The target is Protein NATD1.

Target sequence: MAQAAQINVLDISTRLRVEHDKKRRQFSIRLNGSHDKAVLLYEYVGKKTVDLQHTEVPEAYRGREIAKHLAKAAMDFVVEEDLKAHLTCWYIQKFVKENPHPQYLERILH

Starting minibinder sequence: QSEWYKIKRKYYKKFYKMIEKAKSVEEVEKVYKFVEKLINKANLSKERKDIIIYYIRYDAYFKKDDILEELEKKNQ

In silico complex, binder last:
Amino acid sequence: MAQAAQINVLDISTRLRVEHDKKRRQFSIRLNGSHDKAVLLYEYVGKKTVDLQHTEVPEAYRGREIAKHLAKAAMDFVVEEDLKAHLTCWYIQKFVKENPHPQYLERILH
Amino acid sequence: QSEWYKIKRKYYKKFYKMIEKAKSVEEVEKVYKFVEKLINKANLSKERKDIIIYYIRYDAYFKKDDILEELEKKNQ
């Protein structure tokens, strides 16, 4: 089985690396050799509480495929760091509805 | 910061509830224009109005894409 070759050829999800800058409170994916960037921005609104506020993907890269990697990374961070989260951004609310893992749901503040 | 946060979240929640029900790109645009008008009439600085409008524009963009994808699925 050519599993390594499958990963190296046209597997967009494997080629996307989500970077997390804790000082800037953003998740990002560099696109087109770092000329373009998709971001998800958050803020701390309490000691153990974040607000996931904004998701931005350049128009040329339309879509849910890139943004869902940002949303997943953000929710995984919330779970891993034992945080609670407000979901201000519409996209991440939709992401959680489509991926209703109990670990995510128990962290969400309304 | 707490007051500003609450104001932002109030508009985001209002916009979210309205676009969740939208069934067409045209409905999303009408909702966007309606909420934009409310924000522009609010007693907020231009900078703060621009921030809220910028964020809801992206939410509208994502919802429109979602609607268009659903229509393409129905045609297949």

Every gain, loss and neutral effect described here, like every structure, is computed rather than measured.

Round 1 puts phenylalanine in place of Tyr55, in the binder's third helix. The starting design, our first template, has no reliable position on the target, so the tyrosine's partners are unknown. The substitution is predicted to impair binding. The variant cannot be placed either, leaving the cost of removing the hydroxyl unexplained.

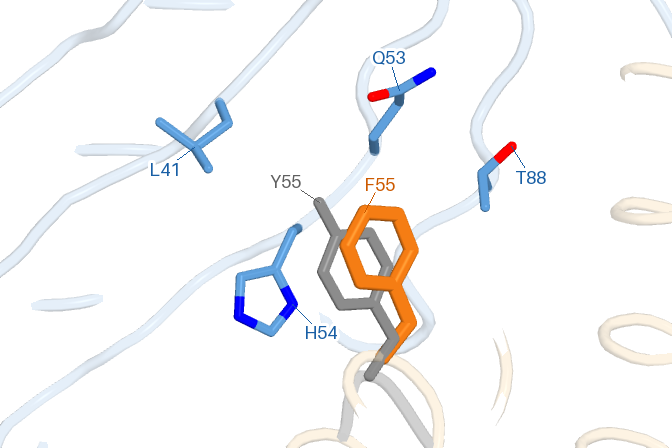
Phenylalanine (new side chain, orange) in place of Tyr55 (old, gray), with target Leu41, Gln53, His54 and Thr88 (blue). These views use one predicted model apiece and draw its polar contacts as dashes; a bond that most other predictions lack is treated as absent in the text.

Round 2 tries serine in place of Tyr58, another third-helix residue with no assignable contacts. Predicted binding is about the same, and the template stays. Trading the ring for a small polar group leaves the binder's position uncertain.

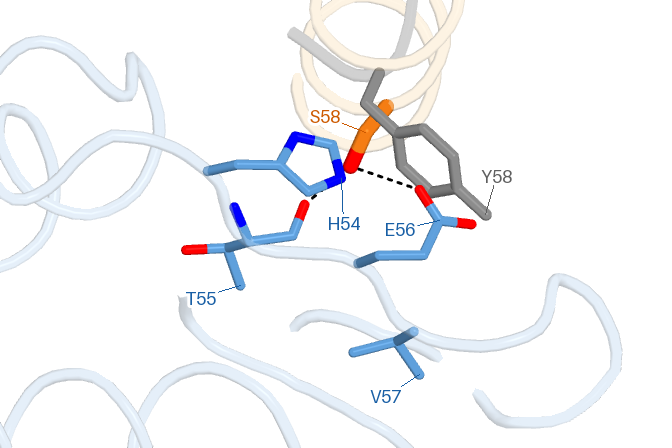
Serine in place of Tyr58, with target His54 through Val57.

Round 3 returns to that unplaced residue, with glutamine in place of Tyr58. This is expected to make little difference. The longer polar side chain brings no dependable docking either, and tyrosine remains.

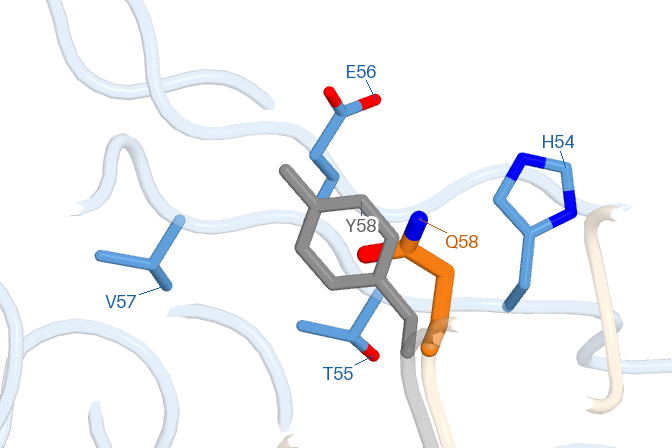
Glutamine in place of Tyr58, with target His54 through Val57.

Round 4 introduces arginine in place of Lys63, whose contacts from the third helix are likewise unknown. Binding is predicted to improve, and the variant becomes the template. The binder now settles into a defined position, with Arg63 against target Trp90. Both side chains are positive, so the benefit may come from arginine's flat guanidinium group, which suits an aromatic surface.

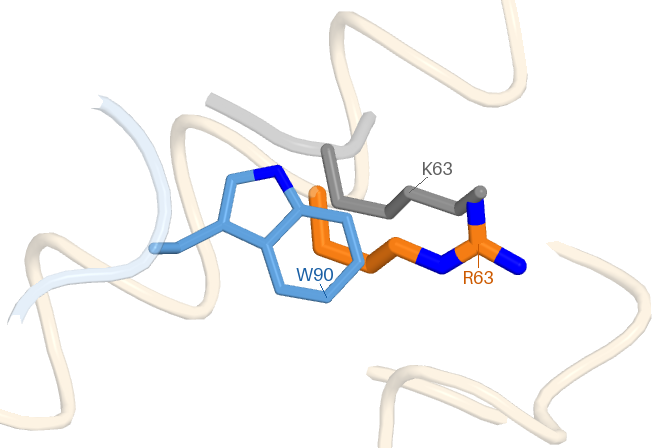
Arginine in place of Lys63, with target Trp90.

Round 5 moves to the first helix, with asparagine in place of Arg9. The arginine lies against target His86 and hydrogen-bonds to both it and Thr88. The change is expected to hurt and is dropped. Asparagine keeps only the bond to Thr88, probably being too short to reach His86, while contacts around target Cys89 and Trp90 also shift.

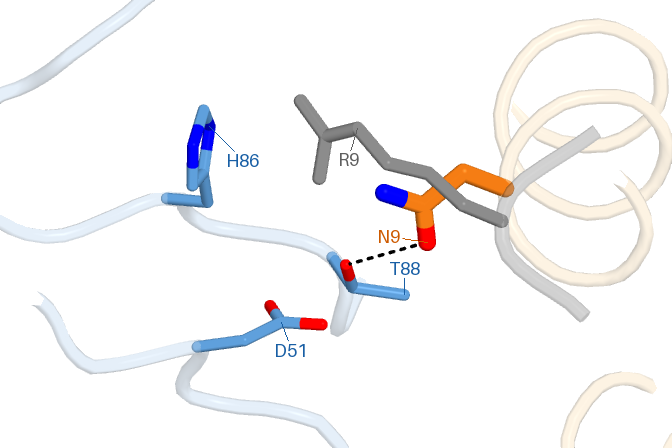
Asparagine in place of Arg9, with target Asp51, His86 and Thr88.

Round 6 combines asparagine in place of Tyr12, lysine in place of Tyr54 and phenylalanine in place of Asp59. In the first helix, Tyr12 touches target Thr88. In the third, Tyr54 meets target His54 and hydrogen-bonds to Glu56, while Asp59 sits against target Cys89 and Trp90, bonding to the latter's backbone. Together they are predicted to impair binding severely, and none is kept. The binder loses its defined position. Phenylalanine cannot make aspartate's hydrogen bond, but no single substitution can be blamed.

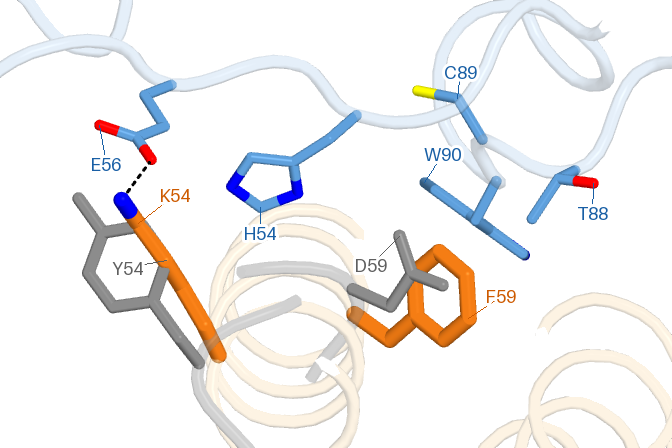
Phenylalanine in place of Asp59 and lysine in place of Tyr54, with target His54, Glu56, Cys89 and Trp90.

Round 7 sets glycine in place of Asp65, a third-helix residue that forms a salt bridge with target Arg64. This is expected to hurt greatly, so aspartate stays. No reliable complex emerges. Besides removing the charge pair, flexible glycine may destabilize the helix that presents the neighbouring side chains.

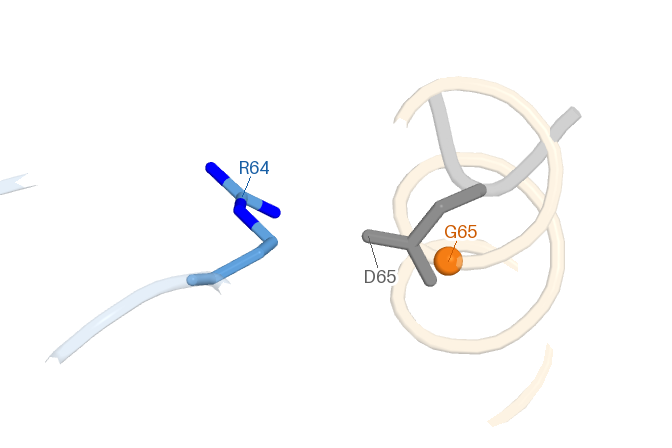
Glycine in place of Asp65, with target Arg64.

Round 8 tests glutamine in place of Lys8, which reaches from the first helix to pair with target Glu43. The predicted effect is impaired binding, and lysine is retained. The binder's placement again becomes uncertain, suggesting that a neutral amide cannot stand in for the salt bridge.

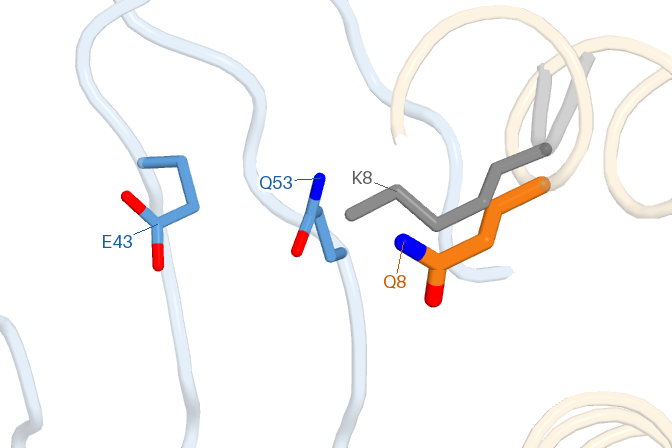
Glutamine in place of Lys8, with target Glu43 and Gln53.

Round 9 puts isoleucine in place of Phe62, whose ring projects from the third helix among target Thr55, Val57, Gly63, Ala67, Trp90 and Tyr91. It is predicted to impair binding sharply and is discarded. The variant has no settled docking. Being hydrophobic is apparently not enough here: a shorter, branched side chain probably cannot fill the ring's space.

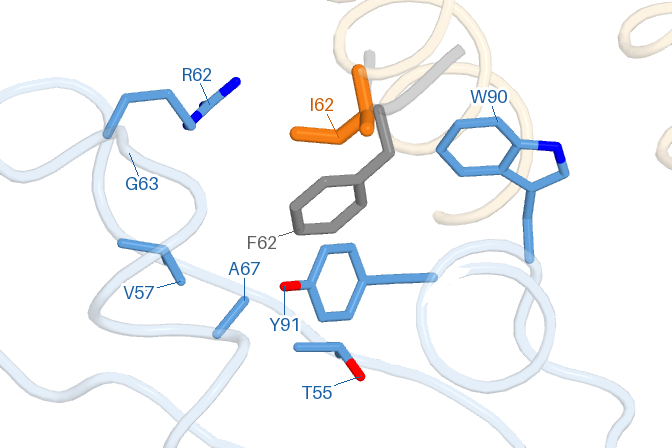
Isoleucine in place of Phe62, with target Thr55, Val57, Ala67, Trp90 and Tyr91.

Round 10 brings arginine in place of Tyr54, which rests on target His54 and Glu56 and hydrogen-bonds to the glutamate. This is expected to help greatly, and it enters the template. Arg54 forms a salt bridge with Glu56, and this pairing of opposite charges is the likely source of the gain. Elsewhere, binder Tyr61 meets target Arg62 and binder Asp66 bonds to target Trp90, while contacts with target Lys97 and between binder Phe62 and target Gly63 lapse.

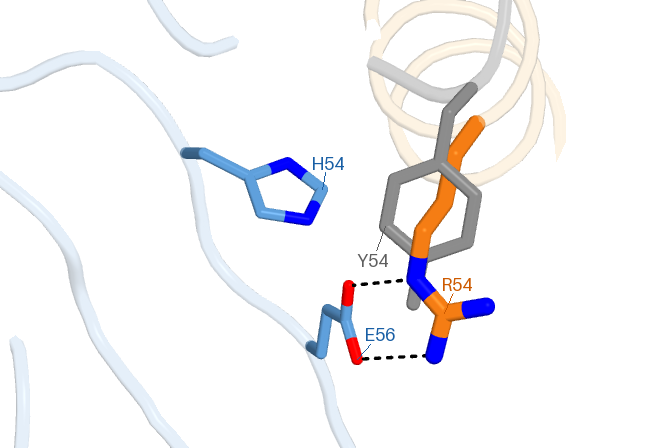
Arginine in place of Tyr54, with target His54 and Glu56.

Round 11 joins isoleucine in place of Tyr16, asparagine in place of Glu20 and phenylalanine in place of Tyr55. From the first helix, Tyr16 and Glu20 touch target Trp90, and Tyr16 also bonds to target Gln93. Tyr55 lies against target Leu41 and His54. The combination is predicted to improve binding, and all three are carried forward. Ile16 covers target Cys89 and Trp90, Asn20 hydrogen-bonds to that tryptophan, and Phe55 keeps the tyrosine's partners. Among other shifts, binder Asp65 and Glu69 engage target Arg64. The fit around Trp90 may be closer, but credit cannot be divided, and Phe55 alone was unfavorable in the starting design.

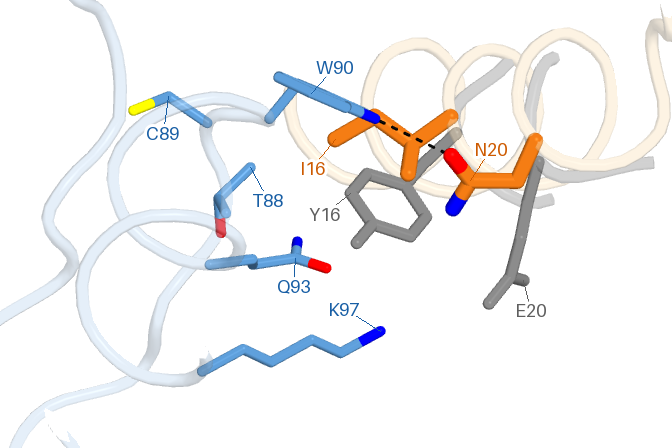
Isoleucine in place of Tyr16 and asparagine in place of Glu20, with target Cys89, Trp90, Gln93 and Lys97.

Round 12 tries tyrosine in place of Phe62, now surrounded by target Thr55, Gly63, Ala67, Trp90 and Tyr91. The added hydroxyl is expected to hurt, so phenylalanine stays. Tyrosine bonds to the target backbone at Thr55 and Val57 but gives up Gly63 and Ala67. The new bonds may not repay the cost of burying a polar group and disturbing the ring's fit.

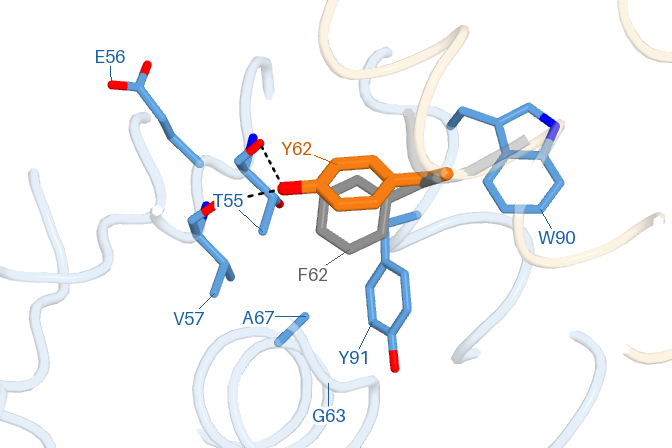
Tyrosine in place of Phe62, with target Thr55, Val57, Ala67, Trp90 and Tyr91.

Round 13 uses serine in place of Arg54, the salt-bridge partner of target Glu56. This is predicted to impair binding, and the template stands. Serine only grazes target His54 and leaves Glu56 without that partner, supporting the idea that length and positive charge matter here.

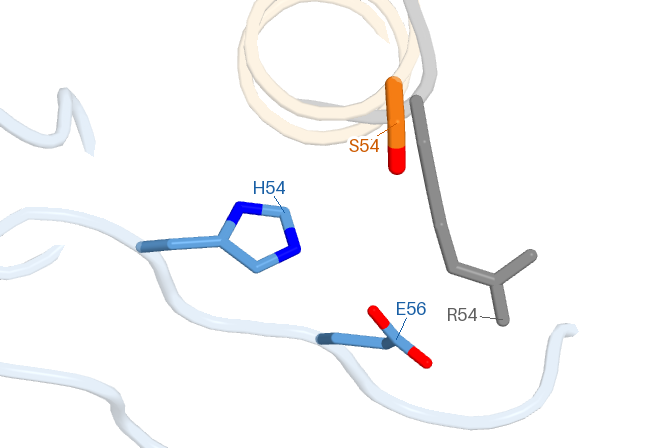
Serine in place of Arg54, with target His54 and Glu56.

Round 14 alters consecutive third-helix residues: glutamine in place of Tyr61, tyrosine in place of Phe62 and alanine in place of Arg63. Binder Tyr61 bonds to the backbone of target Gly63, Phe62 fills its pocket, and Arg63 leans on target Trp90. The set is expected to hurt badly and is rejected. Gln61 touches target Arg62, Tyr62 repeats its backbone bonds, and Ala63 still reaches Trp90, but binder Asp65 loses its salt bridge. The loss exceeds that from Tyr62 alone, so one or both of the others probably contribute.

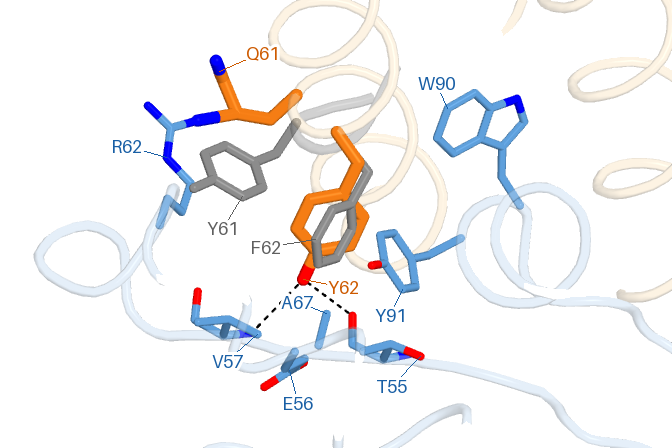
Tyrosine in place of Phe62 and glutamine in place of Tyr61, with target Thr55, Val57, Arg62 and Trp90.

Round 15 puts lysine in place of Ile16, which covers target Cys89 and Trp90. Binding is predicted to be impaired, and isoleucine remains. Lysine hydrogen-bonds to target Gln93 and the backbone of Leu87 and Thr88, keeping Trp90 but losing Cys89. Stripping water from its charge plausibly costs more than these bonds return.

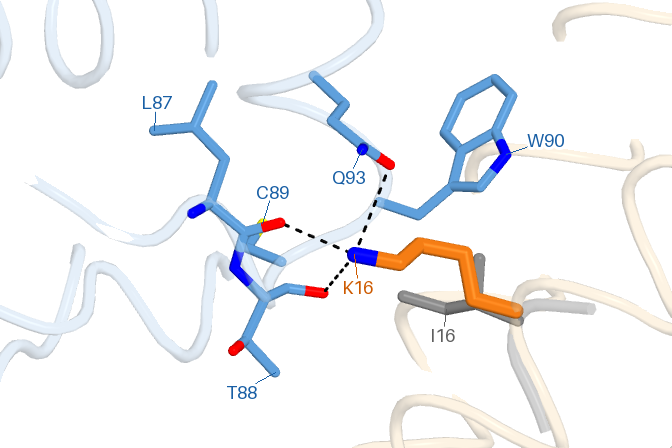
Lysine in place of Ile16, with target Leu87 through Trp90 and Gln93.

Round 16 tests leucine in place of Phe55, whose ring lies on target Leu41 and His54. It is expected to hurt considerably and is not adopted. Leucine merely brushes target Gln53 and His54, and binder Lys8 parts from target Glu43, although new salt bridges form with target Arg62 and Arg64. A broad ring may be needed to seat the binder on these strands.

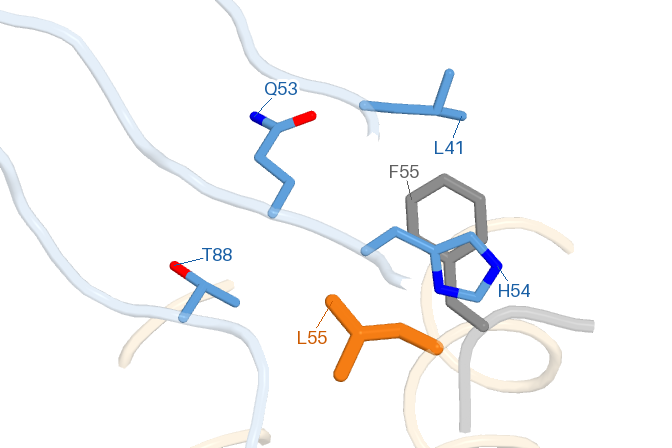
Leucine in place of Phe55, with target Leu41, Gln53, His54 and Thr88.

Round 17 introduces leucine in place of Lys13, a first-helix residue with no consistent target partner. The substitution is predicted to improve binding and joins the template. Both Leu13 and binder Ile16 now rest against target Thr88, probably extending a nonpolar patch that suits the threonine's methyl group.

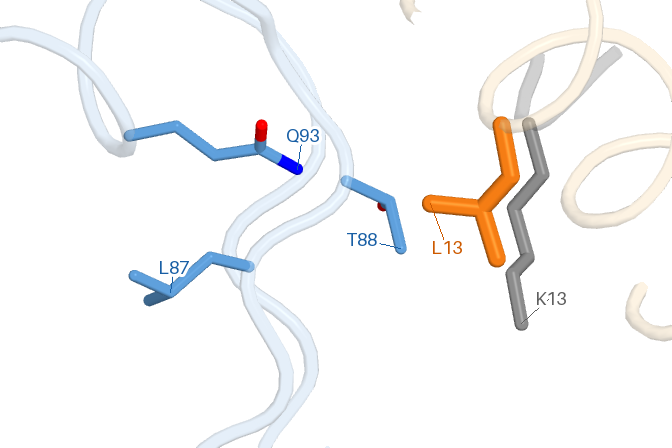
Leucine in place of Lys13, with target Leu87, Thr88 and Gln93.

Round 18 sets alanine in place of Glu72, which sits late in the third helix without a lasting target contact. It is expected neither to help nor to hurt, and glutamate stays. Alanine also makes no steady contact, as would fit a position outside the interface.

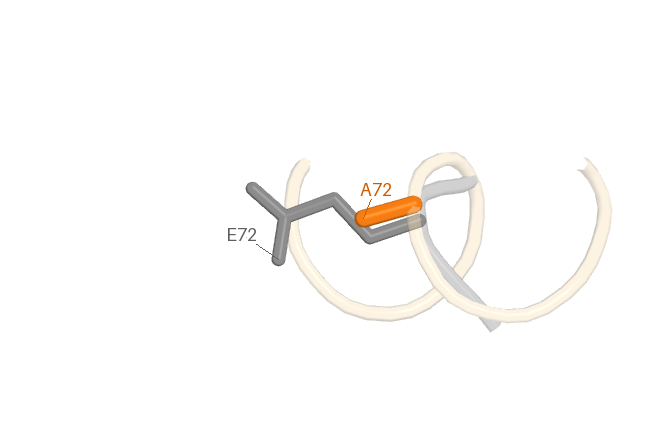
Alanine in place of Glu72, with no target residue near enough to draw.

Round 19 pairs leucine in place of Tyr12 with leucine in place of Tyr61. Binder Tyr12 only skims target Thr88, while binder Tyr61 now bonds to the backbone of the target's own Tyr61. The pair is expected to help, and both are kept. Leu12 nestles against Thr88, whereas Leu61 has no regular partner. Binder Lys8 gains a bond to target Gln53, while binder Phe62 and Asp65 lose target Gly63 and Arg64, respectively. Closer packing at Thr88 is a plausible cause, though neither substitution is tested alone.

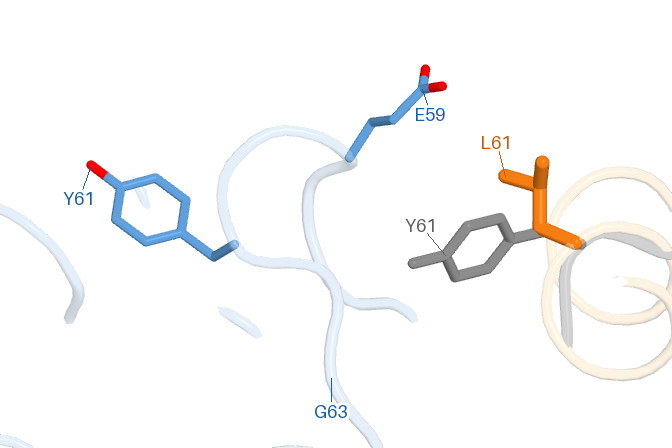
Leucine in place of binder Tyr61, with target Glu59, Tyr61 and Gly63.

This template is the best design overall, with a confidently modelled interface and predicted binding far better than at the start.

Final sequence: QSEWYKIKRKYLLKFIKMINKAKSVEEVEKVYKFVEKLINKANLSKERKDIIIRFIRYDALFRKDDILEELEKKNQ

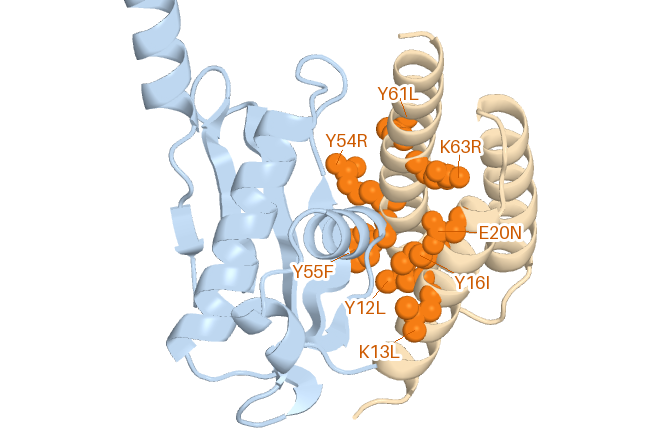
The final complex, with the target pale blue, the binder pale orange and side chains that differ from the start as orange spheres.

The predictions favor a binder whose first and third helices surround target Trp90 and extend across the nearby strands. At the centre they favor phenylalanine at binder position 62, among target Thr55, Ala67, Trp90 and Tyr91, and an aromatic ring at 55, against target Leu41 and His54. Aliphatic side chains at binder positions 12, 13, 16 and 19 cover the target from Thr88 to Trp90, with direct support for Leu13 and Ile16. Binder Asn20, Asp59 and Arg63 complete the tryptophan's surroundings.

Around this core, the predictions favor long, positive side chains facing the target's acids: binder Arg54 at Glu56, Lys8 at Glu43, and Arg9 at Asp51 and the adjacent His86. Binder Asp65 and Asp66 in turn meet target Arg62 and Lys94.

They disfavor replacing the rings at binder positions 55 and 62 with branched chains, shortening and neutralizing the positive residues at 8, 9 and 54, and putting glycine at 65. They also disfavor a hydroxyl on the ring at 62 or lysine at 16, where nonpolar fit appears to be worth more than added hydrogen bonds.